The target is a bacterial zinc finger DksA/TraR C4-type domain-containing protein.

Target sequence: MAAMDKNKLVHFTKKLLTEYERVQKELGYLQTDIAELEGTSLVTEYEEKSSIEEQKDYILNFLTHDAAELKEIQLALQKTLDGTYGICERCGQTIEEDRLEAVPTGRYCKKCEEELEKEQR

Starting nanobody, numbered sequentially along the chain: QVQLQESGGGLVQPGGSLTLSCAASGYTDGLILTGWFRQAPGKENEGVAAISASSLFITYADSVKGRFTISRDNAKDTVYLRMNSLKPEDTAIYYCASLFEDPDTGDVELYWGQGTQVTVSS

This is the structural model for those sequences.
């Protein structure tokens, strides 16, 4: 396997765990916010109910994004345990460290990311 | 020097339950993550479940989700894997592994236990 330096592996593991806990905390706040909106559904039917539904739609969109992000972080953390973190899923080469620094959940090296973007067009 | 000791393995019938324990000794405040892994005869090592030192991060392999529960008792320095609804395909040697960082040197070590056998057969 590509030999990521132990110190770099710990750096990314801590970074991933920190981000996981931050996003999980945010998700908890959003779930509380949606519960409070549902608990205040005694507002007037035609004006404030419409505004409440718009706020619920915004919160649900953030919940969906946070859930997807947590899944990506979970997969990356599992890779740190099985020794495959930082390996491009397409070509098997090591992902560039500066790419992982920017996006710790990154799955592809620079070259493969560019190829995938071309294939989408 | 961290030492990990698994226990709780054994022979059970399909549908049965076991709880595995991973007791840590000799470790400092450098714990990052503990995971359970398993290796069946002729198969690759498979991650089963993991839990962070804070217990805020917990994950499971899809094959065990809903049947297995990982937890941590910090007072005993022990991680548990409660396995319910066991299937023949859960038969494997189960290992715990913990990732530690030495706070003084920054050295990172991954420690493995010796493994405990789980056999699910009729």
């Amino acid at each position: 396997m590509a030999a990521m330096d132990k110190n770099k592996l710990v750096h990314f593991t801590k970074k991933l765990l920190t981000e996981y806990e931050r996003v999980q905390k945010e998700l908890g706040y959003l779930q509380t916010d949606i519960a409070e909106l549902e608990g205040t559904s005694l507002v007037t039917e035609y004006e404030e109910k419409s505004s409440i539904e718009e706020q619920k739609d915004y919160i649900l969109n953030f919940l969906t994004h946070d859930a997807a992000e947590l899944k990506e972080i979970q997969l990356a953390l599992q890779k740190t345990l099985d020794g495959t973190y930082g390996i491009c899923e397409r070509c098997g080469q090591t992902i560039e460290e500066d790419r992982l620094e920017a996006v710790p959940t990154g799955r592809y090296c620079k070259k493969c990311e560019e190829e995938l973007e071309k294939e989408q067009r | 020097q961290v030492q990990l000791q698994e226990s709780g393995g054994g022979l059970v019938q399909p549908g049965g339950s076991l709880t595995l324990s991973c007791a840590a000794s000799g470790y400092t405040d450098g714990l990052i993550l503990t995971g359970w892994f398993r290796q069946a005869p002729g198969k690759e090592n498979e991650g089963v479940a993991a839990i962070s030192a804070s217990s805020l991060f917990i994950t499971y392999a899809d094959s065990v989700k809903g049947r297995f529960t990982i937890s941590r008792d910090n007072a005993k320095d022990t991680v548990y894997l409660r396995m319910n609804s066991l299937k023949p395909e859960d038969t494997a040697i189960y290992y715990c592994a913990s990732l530690f960082e030495d706070p003084d040197t920054g050295d990172v070590e991954l420690y493995w236990g010796q493994g405990t056998q789980v056999t699910v057969s009729s």

All structures and binding effects described here were computed, not measured in a laboratory.

## Variant 1: Phe57Leu and Leu110Met

With Phe57Leu and Leu110Met, the nanobody was predicted to bind worse than the starting design, which remained the template. Phe57 in CDR2 had rested against the target's Leu17, Tyr20, Gln74 and Leu77, while Leu110 in CDR3 only grazed target Leu81. The variant could not be placed reliably, leaving the cause unclear.

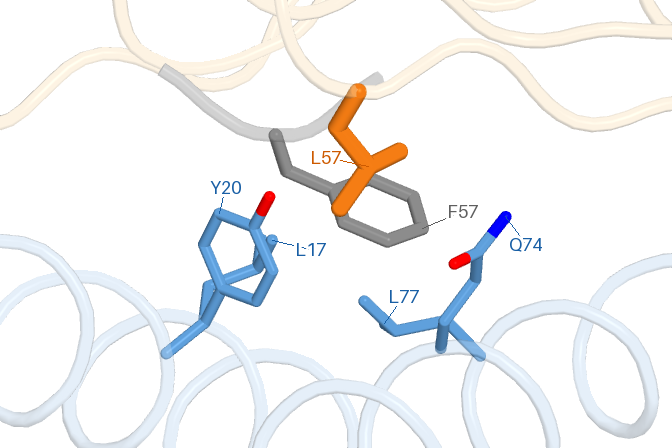
Phe57Leu beside target Leu17, Tyr20, Gln74 and Leu77, with the old side chain gray, the new one orange and target residues blue. Each close-up shows one of several predicted models, with close polar atoms joined by dashes; the description keeps to bonds found in a majority of the models.

## Variant 2: Ile32Asn and Gly35Phe

The CDR1 mutations Ile32Asn and Gly35Phe were expected to reduce affinity. Ile32 had covered target Val10, and Gly35 lay at the edge of target Leu81. No dependable pose emerged, but a polar amide may suit valine poorly, and a ring may not fit where glycine sat.

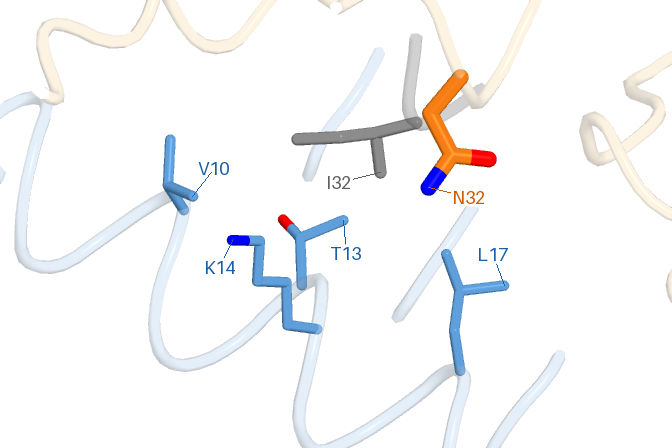
Ile32Asn, overlaid on the template's pose, near target Val10, Thr13, Lys14 and Leu17.

## Variant 3: Gly35Leu and Glu101Trp

Combining Gly35Leu with Glu101Trp was computed to be unfavorable. Glu101 in CDR3 had contacted target Val10 and formed a salt bridge with target Lys14, which neutral tryptophan cannot do. Leucine also added bulk at position 35. Either could have mattered, as the binding geometry was uncertain.

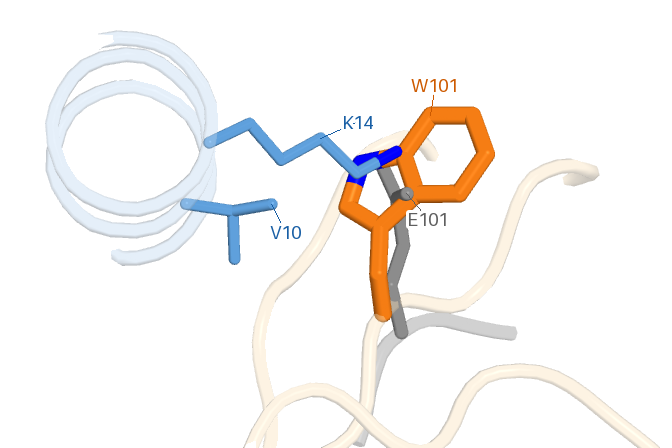
Glu101Trp, overlaid on the template's pose, near target Val10 and Lys14.

## Variant 4: Leu33Asp and Ala50Trp

The variant carrying Leu33Asp and Ala50Trp was expected to be a weaker binder. Leu33 in CDR1 had leaned on target Leu81, which Ala50 in CDR2 just reached. Charge or bulk beside this hydrophobic residue plausibly hurt, though there was no reliable pose to confirm it.

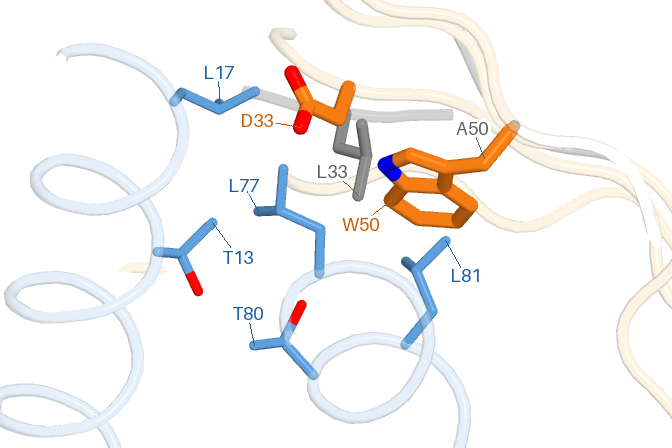
Leu33Asp and Ala50Trp, overlaid on the template's pose, near target Leu17, Leu77 and Leu81.

## Variant 5: Glu101Asp and Gly106Pro

Glu101Asp and Gly106Pro, both in CDR3, were predicted to enhance affinity greatly, and this variant became the template. Asp101 kept the contact with target Val10 and the salt bridge to target Lys14. Pro106 lost glycine's faint touch on target Asn7, while binder Ser52 gained contact with target Leu17.

These small shifts hardly explain so large a gain. A shorter acid and a rigid proline may have steadied the loop, but their contributions could not be separated.

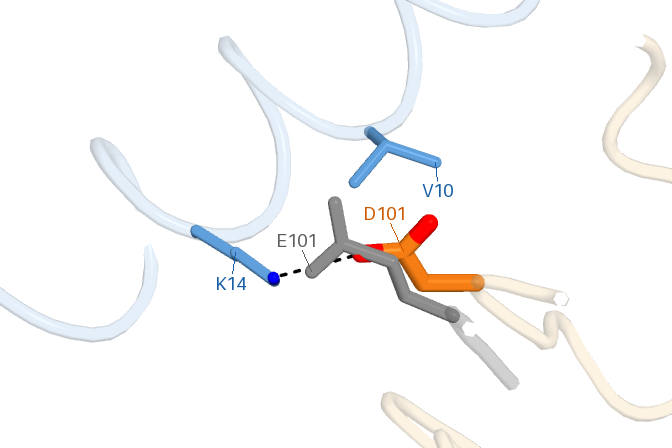
Glu101Asp beside target Val10 and Lys14.

## Variant 6: Leu33Asp and Ile58Val

Pairing Leu33Asp with Ile58Val was predicted to be very harmful. In the template, Leu33 lay against target Leu77 and Leu81, whereas Ile58 in CDR2 only skimmed target Tyr20 and Gln74. As in variant 4, no trustworthy pose was found, suggesting that this hydrophobic patch tolerates a carboxylate poorly.

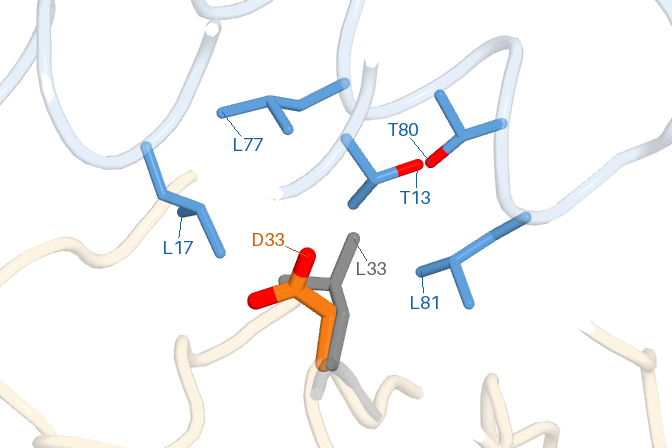
Leu33Asp, overlaid on the template's pose, near target Leu17, Leu77 and Leu81.

## Variant 7: Leu56Lys and Leu99Ser

Leu56Lys together with Leu99Ser was expected to reduce affinity. Lys56 in CDR2 lay against target Glu21, as leucine had, but formed no salt bridge despite the opposite charges. In CDR3, Ser99 gave up leucine's contact with target Thr13 and only brushed target Leu81. That lost packing was a plausible cause.

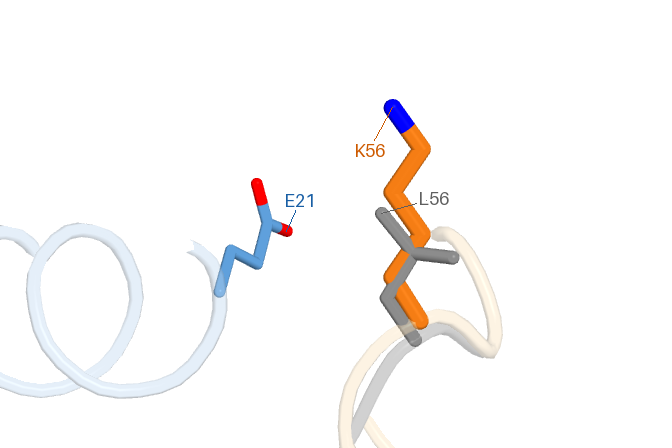
Leu56Lys beside target Glu21.

## Variant 8: Leu99Ser and Leu110Tyr

A variant with Leu99Ser and Leu110Tyr was predicted to bind far worse. Ser99 made only glancing contact with target Val10 and Thr13. Leu110 had sat against target Leu81, but the larger tyrosine met target Lys6 and Leu9 instead. The new contacts apparently did not make up for those of the leucines.

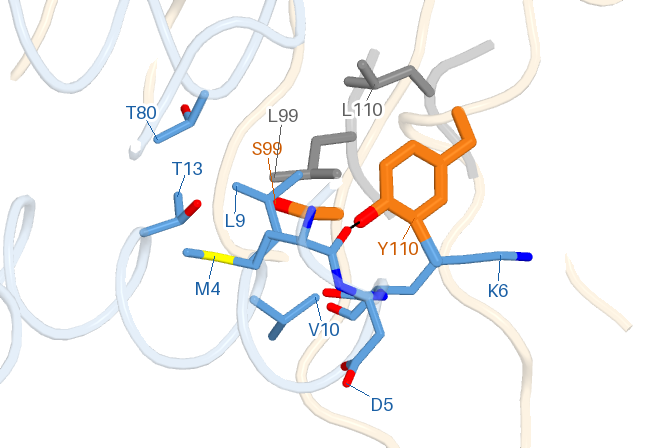
Leu110Tyr and Leu99Ser near target Lys6, Leu9, Val10 and Thr13.

## Variant 9: Leu56Gly and Asp101Ser

Leu56Gly and Asp101Ser were computed to be strongly unfavorable. Glycine removed the side chain facing target Glu21, and serine removed the charge that paired with target Lys14. Both losses were plausible causes, but the model could not settle on a pose.

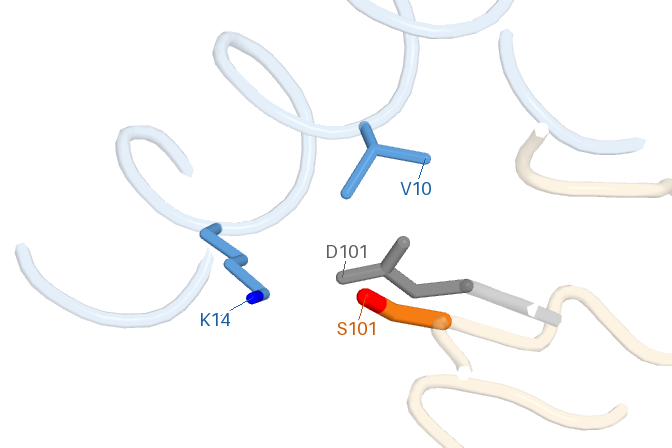
Asp101Ser with target Val10 and Lys14.

## Variant 10: Asp101Glu and Asp107Ser

With Asp101Glu and Asp107Ser, the design was expected to be a weaker binder. The restored glutamate still met target Val10 and bridged to target Lys14. Ser107 in CDR3 exchanged a marginal contact with target Lys6 for a backbone hydrogen bond to target Asn7. The contacts did not explain the decline, although it agreed with variant 5 in suggesting a preference for the shorter acid at 101.

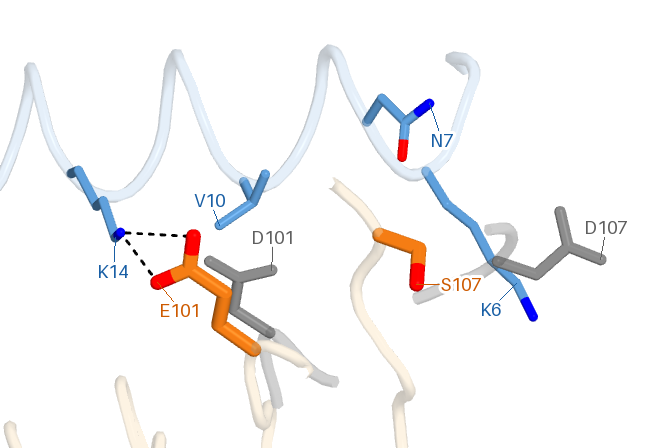
Asp101Glu and Asp107Ser near target Lys6, Asn7, Val10 and Lys14.

## Variant 11: Leu56Ser and Val108Ala

Leu56Ser and Val108Ala were predicted to be helpful, and both passed into the new template. Ser56 formed a hydrogen bond to target Glu21, where leucine had merely rested. In CDR3, Val108 had no steady partner, and alanine just reached target Lys6. Framework Asp62 also gained a salt bridge to target Lys71.

A hydroxyl can donate a hydrogen bond to a carboxylate, as leucine and glycine side chains cannot, which may explain part of the gain. Neither mutation was tested alone.

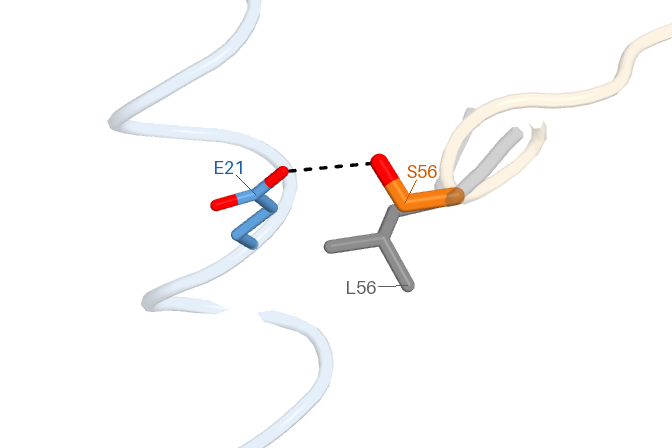
Leu56Ser beside target Glu21.

## Variant 12: Asp101Trp and Glu109Trp

Introducing Asp101Trp and Glu109Trp gave a variant predicted to bind worse. Trp101 lay against target Asn7 and Val10 but lost the salt bridge to target Lys14. Trp109 in CDR3 dropped glutamate's contact with target Lys6. Binder Thr59 gained a hydrogen bond to target Gln74, and binder Ala108 moved against Lys6, yet these apparently did not compensate.

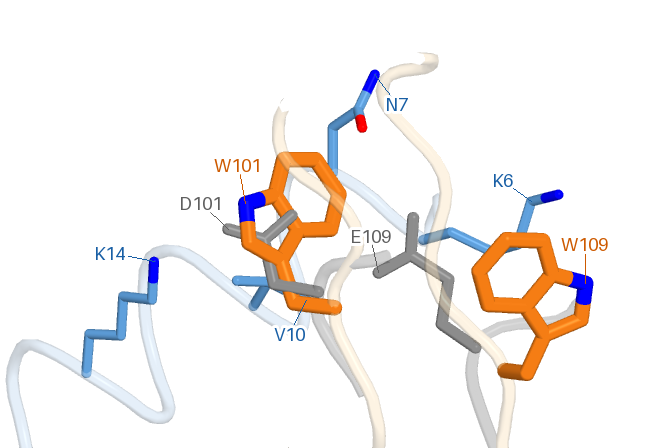
Asp101Trp and Glu109Trp near target Lys6, Asn7, Val10 and Lys14.

## Variant 13: Leu99Pro and Asp107Glu

The pair Leu99Pro and Asp107Glu was computed to be unfavorable. Pro99 contacted target Leu9 and Leu81 in place of Thr13, while Glu107 stayed on the fringe of target Lys6. Binder Ile32 now covered Thr13, and hydrogen bonds appeared from binder Thr59 and Asp102, but binder Asp62 lost its salt bridge to target Lys71. Such scattered changes suggested that proline's constrained backbone had shifted the fit.

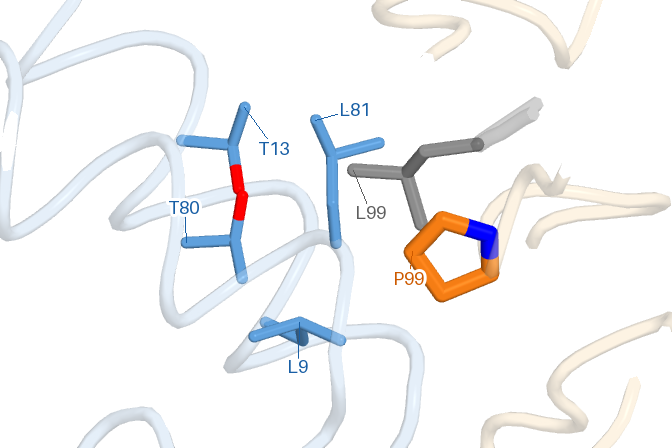
Leu99Pro near target Leu9, Thr13, Thr80 and Leu81.

## Variant 14: Phe57Val

The single mutation Phe57Val was expected to enhance affinity and was carried into the template. Valine kept contact with target Leu17 and Tyr20, left Gln74 and Leu77, and reached Glu21. Binder Phe37 gained contact with target Gln78, binder Thr59 met target Tyr20, and binder Trp112 formed a hydrogen bond to the backbone of target Leu81. Binder Lys65 also moved away from the like-charged target Lys71, while Asp101 lost some packing against target Lys14.

The compact, branched side chain may have let the nanobody settle more closely on the helices. Smaller was not necessarily better, since leucine here, alongside Leu110Met on the starting design, had been predicted to be harmful.

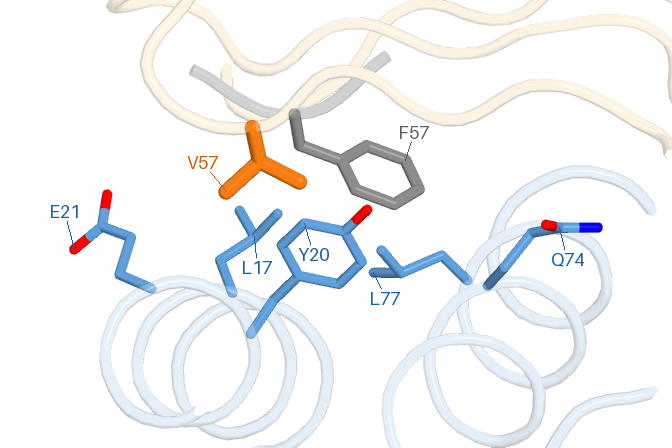
Phe57Val near target Leu17, Tyr20, Glu21, Gln74 and Leu77.

## Variant 15: Pro103Glu and Glu109Asp

Pro103Glu and Glu109Asp left predicted affinity about the same, so the template was kept. Neither original CDR3 residue had a steady partner in this template. Glu103 grazed target Lys6 and Asp109 formed a salt bridge with it, perhaps too exposed to water to add much.

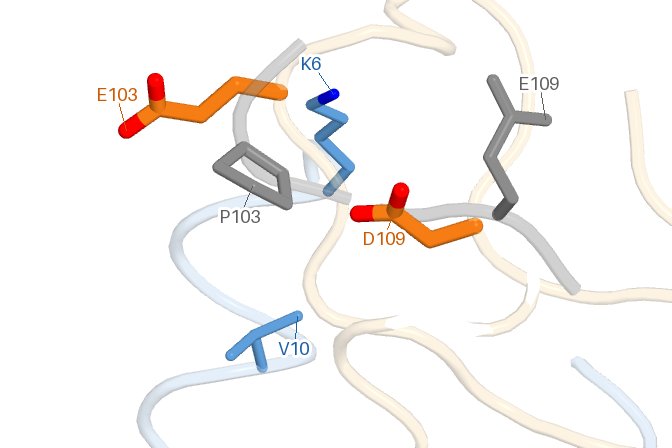
Glu109Asp and Pro103Glu near target Lys6 and Val10.

## Variant 16: Ile32Tyr and Leu99Pro

Ile32Tyr combined with Leu99Pro was expected to make a much weaker binder. Tyr32 kept target Val10 but traded Lys14 for Thr13. Pro99 left target Leu9 and Thr13 for Leu81. Binder Ser52 lost target Leu17, and binder Trp112 lost its hold on target Leu81 and Asp82, suggesting that the ring, the proline or both had disturbed the wider interface.

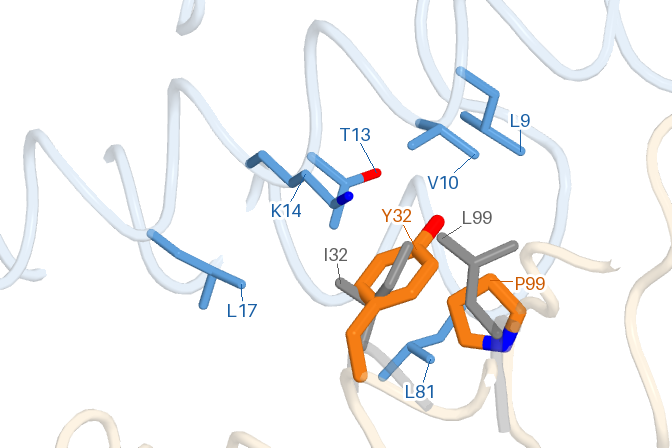
Ile32Tyr and Leu99Pro near target Leu9, Val10, Thr13, Lys14 and Leu81.

## Variant 17: Asp29Leu and Ile58Met

Asp29Leu and Ile58Met were predicted to be harmless but brought no clear gain, and were not kept. Position 29 in CDR1 had no steady target contact with either residue, and Met58, like isoleucine, only skimmed target Tyr20. Both were probably too peripheral to matter.

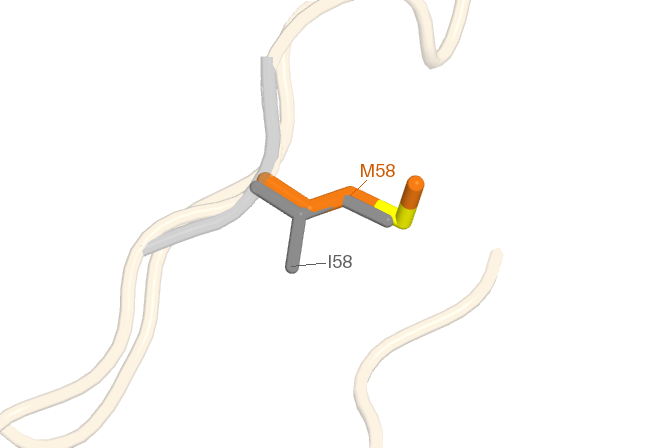
Ile58Met, with no target residue close enough to be drawn.

## The resulting design

Variant 14 was the best overall, with a confidently modelled interface and far better predicted binding than the start. It carried Leu56Ser, Phe57Val, Glu101Asp, Gly106Pro and Val108Ala.

Final sequence: QVQLQESGGGLVQPGGSLTLSCAASGYTDGLILTGWFRQAPGKENEGVAAISASSSVITYADSVKGRFTISRDNAKDTVYLRMNSLKPEDTAIYYCASLFDDPDTPDAELYWGQGTQVTVSS

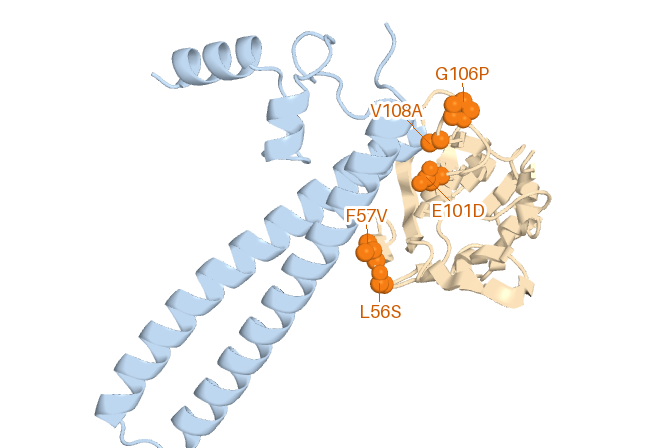
The final complex, with the target pale blue, the binder pale orange and side chains that differ from the start as orange spheres.

## What the predictions favor

On this helical surface, the predictions favored aliphatic binder side chains at the core: Ile32 against target Val10, Leu99 against target Leu9 and Thr13, and Leu33 and Leu110 around target Leu81, backed by framework Phe37 and Trp112. The best-supported change was compact Val57 against target Leu17 and Tyr20.

Around that core, they favored short polar partners: binder Asp101 for target Lys14 and binder Ser56 for target Glu21, with binder Asp62 meeting target Lys71. Pro106 and Ala108 accompanied predicted gains despite little direct contact.

The predictions argued against charge at binder position 33, serine or proline at 99, bulk at 35 or 50, asparagine or tyrosine at 32, and loss of the acid at 101, though all these came from paired mutations. Extra acidic contacts with target Lys6 offered no clear predicted benefit.